Engineer: A glutamate on a strand of urease accessory protein UreE, from Hyphomicrobiales, lies against three side chains of a 92-residue minibinder.

The target is UreE: MPRAVAILRAGQKRTGAIIDTLLLDYDQRRTPGGTLTGLKGTQVEIAIANAGSLATDDCLVFEDGSLIEIVARPEPLLEVRAADVAGMARLAWHLGDRHIPAQLHARRLRVRRDPATERLLNSLADALAAKVLTIEAPFEPEGGAYSGGHDHHHDAHGRHGHDH

The starting binder is: SKRKAELVEFLQKAAVELSIFALKNADSDEQWQLVKRFLKKITEEAPQKDTTEERLEFYREFLKEFFSKIDFSNFSEEELAVVEEVKKRLKQ

In silico complex, binder last:
């Protein structure tokens, strides 16, 4: 089984042949590990200590120098479109208060679709006269102390006794 | 309308699914790069559409171009059935 021993980040020069593509969702990109399977069937064992997150156009480097390219998988998201800045701020605050990872844009935000989050967003959108849509897109949330549901940055953001 | 929103939801899921099939089945660098460009449209251009009408127009154009340029010769019977279903829905 080919072992991935390094990450070649997007923008770095590619010196090996790309032999397959890994189509990875948010969870797989955030904490890469275990055995992954490329679209053409290449099985990859992650053998990289402290690999960090993967992004589109990163490559995993095999022991023989060949590469497998990362592509972010579009996945089911909810998109909420606020009418104004105040509505956007209120939506983002409620999601942050509940530690729900959110991808933020000027007049819209996105979260991964699940029943509890969908009920919350529909309730908030009704109160703010905003719209909730289902979309298929890669999920790229804001990086915060609690983004992605992983507790890997308690101290990095100074969130000891004042996480609210 | 509700009917248009349902069609947009169907077409955006179809665009993703067909692009993944095409990426899996690509047997040349040219086809592989072409499919990656289609995936980039989904990730970079589709999210910039603000209205249901704009999103419907985007996915209709996307799929028409996809069907004209992608090589389906390596698609399985099950994958080709999805292609045919999508083509039927585009005529609506």
């Amino acid at each position: 089984m080919p072992r991935a021993v390094a990450i070649l980040r997007a923008g770095q020069k590619r010196t090996g042949a790309i032999i397959d593509t890994l189509l990875l969702d948010y969870d797989q990109r955030r904490t890469p590990g275990g055995t992954l399977t490329g679209l053409k069937g290449t099985q990859v064992e992650i053998a990289i200590a402290n690999a960090g997150s993967l992004a589109t156009d990163d490559c995993l480097v095999f022991e023989d120098g060949s590469l497998i390219e990362i592509v972010a998988r579009p996945e089911p998201l909810l998109e909420v479109r606020a009418a104004d800045v105040a509505g956007m701020a209120r939506l983002a605050w409620h999601l942050g208060d509940r530690h729900i990872p959110a991808q933020l844009h000027a007049r819209r935000l996105r979260v991964r679709r699940d029943p509890a989050t969908e009920r919350l967003l529909n309730s908030l959108a009704d109160a703010l006269a905003a719209k909730v849509l289902t979309i298929e897109a890669p999920f790229e949330p804001e990086g915060g102390a609690y983004s992605g549901g992983h507790d890997h940055h308690h101290d990095a953001h100074g969130r000891h006794g004042h996480d609210h | 309308s509700k009917r248009k929103a349902e069609l947009v939801e169907f077409l955006q899921k179809a665009a993703v699914e067909l692009s993944i099939f095409a990426l899996k089945n690509a047997d040349s660098d040219e086809q592989w790069q072409l499919v990656k460009r289609f995936l980039k449209k989904i990730t970079e251009e589709a999210p910039q559409k603000d209205t249901t009408e704009e999103r419907l127009e985007f996915y209709r154009e996307f799929l028409k171009e996809f069907f004209s340029k992608i090589d389906f010769s390596n698609f399985s019977e099950e994958e080709l059935a999805v292609v045919e279903e999508v083509k039927k829905r585009l005529k609506q």

Analyst: That is target E136, which meets binder Q12, K13 and V16. All structures and binding outcomes here are computed, not measured.

Engineer: Each trial edits the best binder so far, the parent sequence. Would it bind better or worse after A to W at position 26?

Analyst: Neither; predicted binding is similar. This loop residue keeps its backbone hydrogen bond to target K40 and now also rests against it, without evident benefit. Alanine stays.

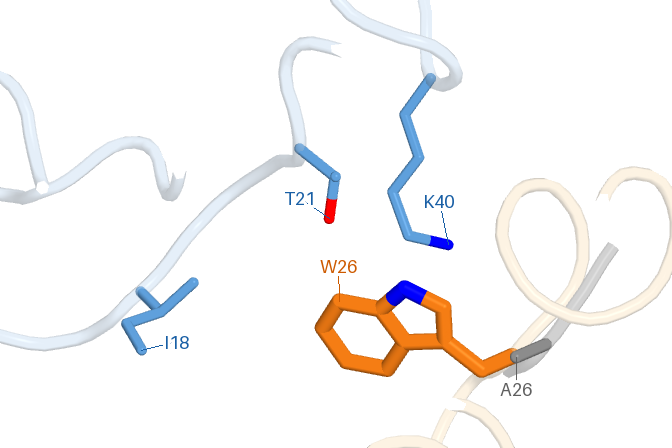
A to W at position 26 near target I18, T21 and K40, with the old side chain gray, the new orange and target residues blue. These views use one predicted model apiece and draw its polar contacts as dashes; the description keeps to bonds found in a majority of the models.

Engineer: Explain briefly how E to D at position 9, with N to L at 25, changes binding.

Analyst: It leaves predicted binding as is, so neither is kept. In helix 1, E9 grazes target R113 and T134, and D9 only T134. Neither residue at 25 makes lasting contact.

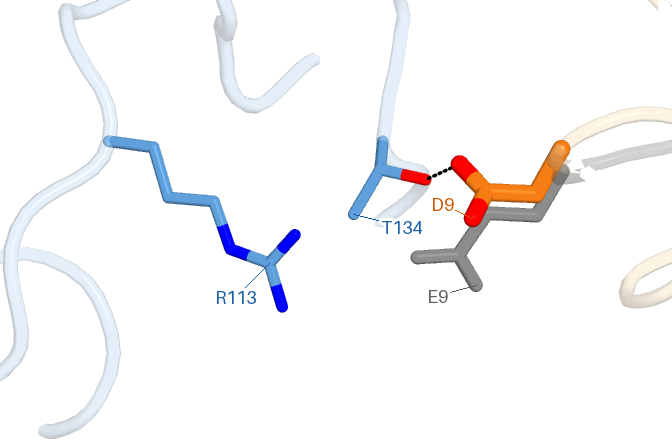
E to D at position 9, with target R113 and T134.

Engineer: Does the variant with K to E at position 24 and R to E at 55 bind more tightly than the parent sequence?

Analyst: No; predicted binding is weaker. Position 24 loses contact with target L39. In helix 3, position 55 trades its salt bridge with target E79 for bridges to R81 and R108, but now shares E79's charge, and the binder shifts. Either replacement could be responsible.

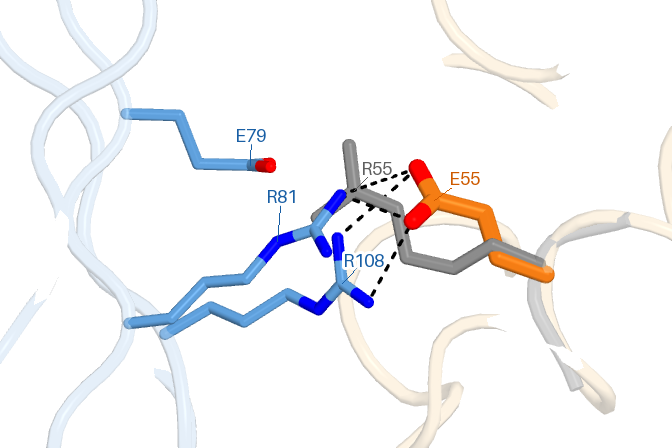
R to E at position 55 near target E79, R81 and R108, with the old binder overlaid on the new pose.

Engineer: Is binding better or worse after E to S at position 9 and I to L at 42?

Analyst: Worse, the prediction says. S9 loses its light contact, while position 42 in helix 2 goes from brushing target E136 to a backbone hydrogen bond with R110. The binder shifts, separating its Q12 from target T134 and its T43 from target P138, which may outweigh the new bonds.

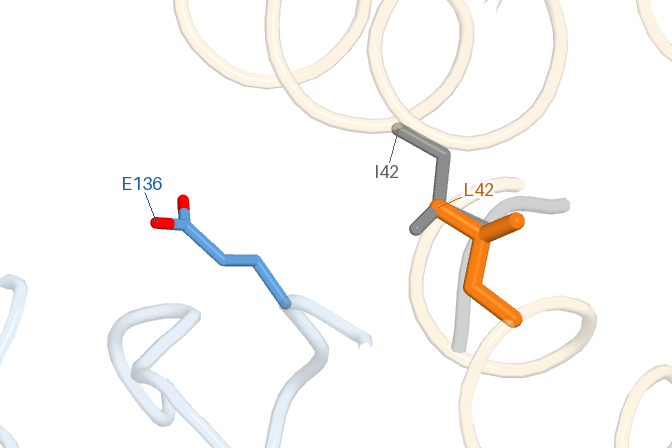
I to L at position 42, with target E136.

Engineer: How does K to N at position 13 change binding?

Analyst: It erodes predicted binding. K13 lies against target E136, though near the like charge of R113. The shorter asparagine hardly reaches E136, and hydrogen bonds from binder Q12 to target T134 and binder D50 to target R81 disappear, possibly explaining the loss.

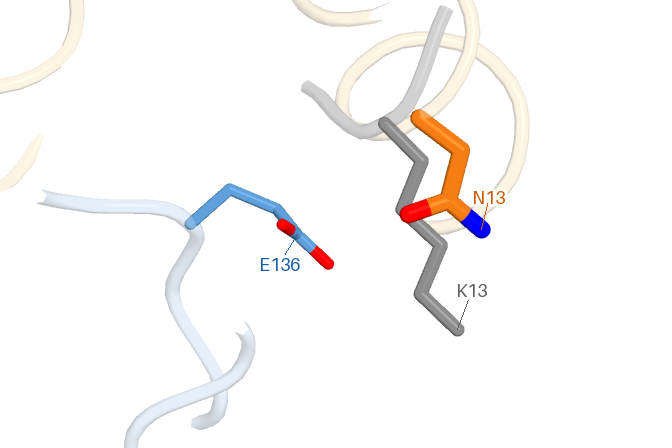
K to N at position 13, with target E136.

Engineer: Does A to D at position 26, with K to Y at 36, give tighter binding?

Analyst: No; modelled binding is far weaker. D26 loses the backbone bond to target K40. Position 36 gives up its salt bridge with target E69, and the tyrosine meets P74, E136 and P138 in a different binding arrangement. The lost links may help position the binder, but their effects cannot be separated.

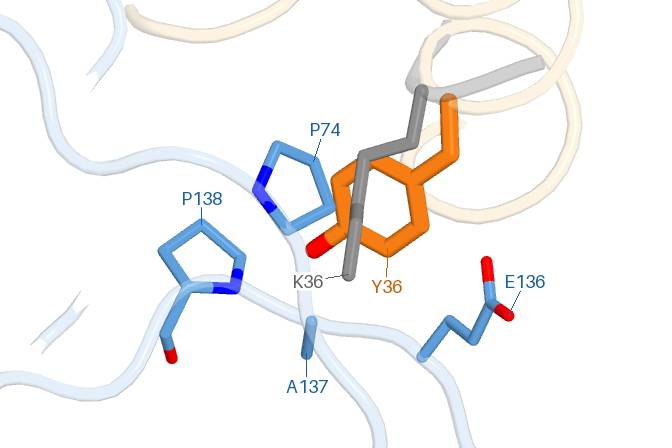
K to Y at position 36 near target P74, E136, A137 and P138, with the old binder overlaid on the new pose.

Engineer: Would binding be better or worse after K to Y at position 13?

Analyst: Neither; it is predicted to be similar, and lysine stays. Tyrosine only skims target E136, as asparagine does, so reduced contact there cannot alone explain asparagine's result.

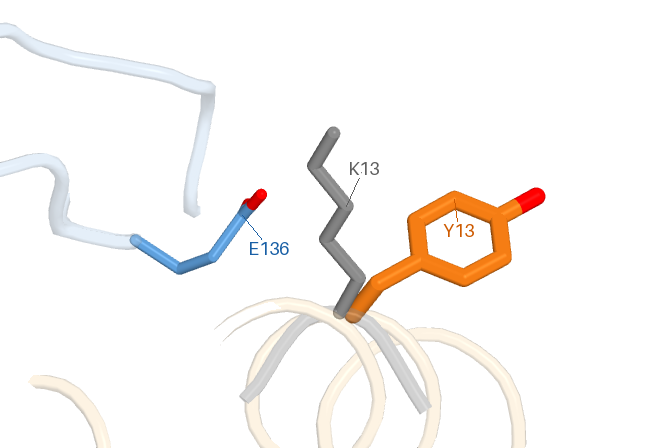
K to Y at position 13, with target E136.

Engineer: What does K to F at position 24 do to binding?

Analyst: It sharply erodes predicted binding. Both side chains rest on target L39. Binder R55 newly approaches the like charge of target R108, but the contacts do not explain so large a loss.

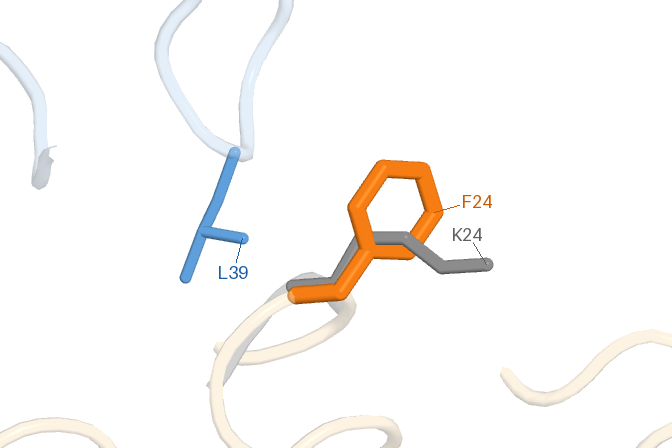
K to F at position 24, with target L39.

Engineer: Does the variant with Q to M at position 12 bind more tightly?

Analyst: Yes, it is predicted to, and it becomes the parent sequence. Glutamine hydrogen-bonds to the backbone of target T134 and touches I135 and E136; methionine lies along all three. Its flexible, nonpolar chain probably fits this strand better. Binder K24 also gains a backbone bond to target K40, while binder R55 exchanges its bridge to target E79 for a bond to T134's backbone.

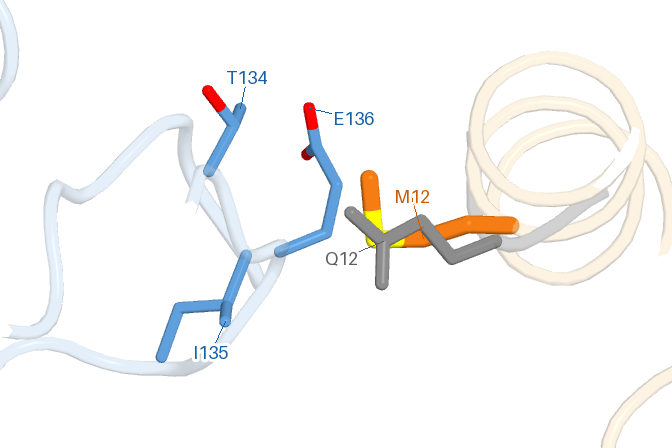
Q to M at position 12, with target T134, I135 and E136.

Engineer: Better or worse after M to Q at position 12 and Q to E at 48?

Analyst: Worse, as modelled. Position 48 turns a faint contact with target R108 into a salt bridge, but Q12 retains only E136 of the three target strand residues. Given the previous trial, losing methionine is the likely cost.

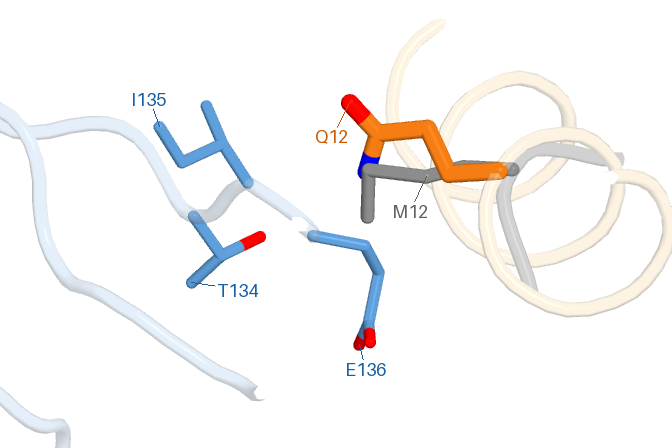
M to Q at position 12, with target T134, I135 and E136.

Engineer: Explain how T to A at position 43 changes binding.

Analyst: It leaves computed binding as is. Both residues touch target P138, suggesting a methyl group suffices there. The parent sequence keeps threonine.

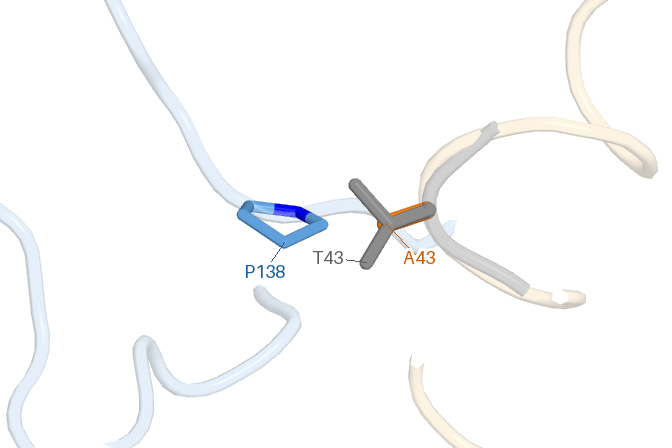
T to A at position 43, with target P138.

Engineer: With W to R at position 32 and V to A at 35, is binding tighter?

Analyst: Yes, far tighter by prediction, and both enter the parent sequence. In helix 2, W32 rests on target T21, whereas R32 lies against I18 and forms a salt bridge with E69, despite target R14 nearby. Position 35 has no stable contact before or after. Binder L23, K36 and L39 gain packing against target T21, V71 and P74, respectively. Charge pairing and a closer fit plausibly help, but neither replacement is tested alone.

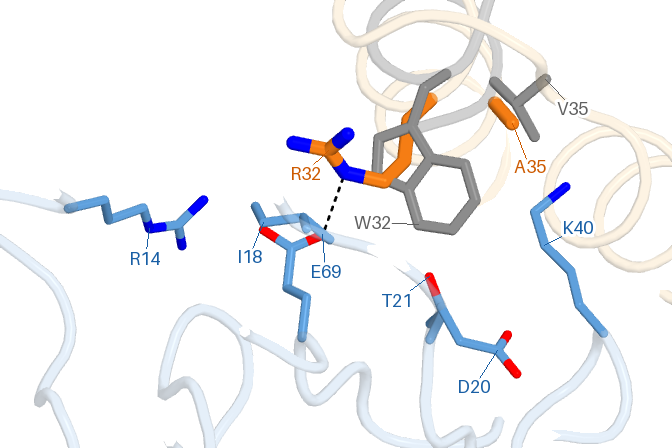
W to R at position 32 and V to A at 35, with target R14, I18, D20, T21, K40 and E69.

Engineer: On this parent sequence, is binding better or worse after T to A at position 43?

Analyst: Neither; it is expected to be similar, so threonine remains. T43 touches target P74, A137 and P138. Alanine keeps only A137 but adds a backbone bond to target R110, perhaps compensating.

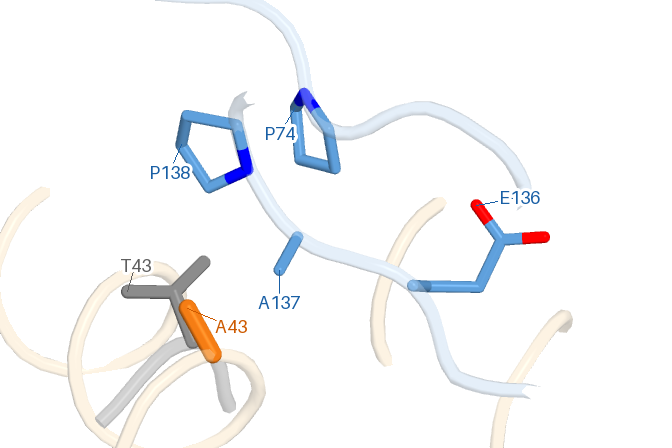
T to A at position 43, with target P74, E136, A137 and P138.

Engineer: How do Q to E at position 48 and K to Q at 49 change binding?

Analyst: They erode predicted binding. Position 48, previously grazing target R108, takes over a backbone bond to R81 from loop position 49. Binder D50 loses its salt bridge to target R81, and binder M12 loses target T134 and E136. Those indirect losses may be the cause.

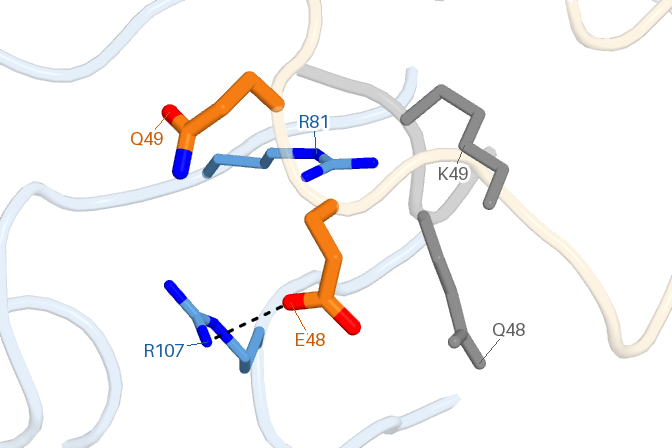
Q to E at position 48 and K to Q at 49 near target R81 and R107, with the old binder overlaid on the new pose.

Engineer: Does I to K at position 20, with A to L at 26, tighten binding?

Analyst: No; computed binding is weaker. K20 keeps isoleucine's contact with target L23 but brings positive charge near R73. Binder positions 24 and 26 both lose their backbone bonds to target K40. Repulsion, a loosened loop or both could contribute.

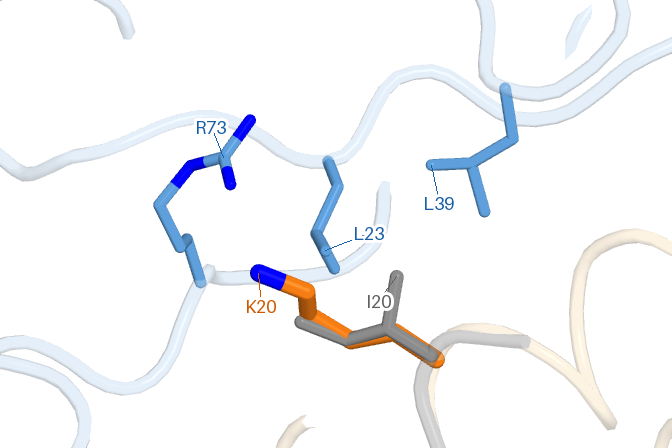
I to K at position 20, with target L23, L39 and R73.

Engineer: Which design is best overall?

Analyst: The one with Q to M at position 12, W to R at 32 and V to A at 35, predicted to bind far better than the start, with a confidently modelled interface.

Its sequence is: SKRKAELVEFLMKAAVELSIFALKNADSDEQRQLAKRFLKKITEEAPQKDTTEERLEFYREFLKEFFSKIDFSNFSEEELAVVEEVKKRLKQ

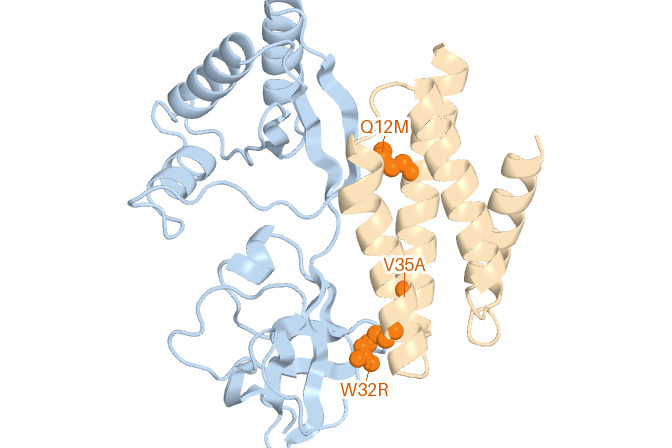
The final complex, with the target pale blue, the binder pale orange and side chains that differ from the start as orange spheres.

Engineer: What does this target want from a binder?

Analyst: The predictions favor methionine at binder position 12 along target T134 to E136, and arginine at 32, paired with target E69, together with alanine at 35. They favor retaining nonpolar I20 against target L23, positive K36 by target D57 and E69, negative D50 by target R81 and R108, and backbone bonds to target K40, though no trial isolates those features. Binder position 43 tolerates alanine, 26 tryptophan and 13 tyrosine. The predictions argue against phenylalanine at 24, asparagine at 13, and combinations that displace the binder, even when they add a salt bridge or hydrogen bond.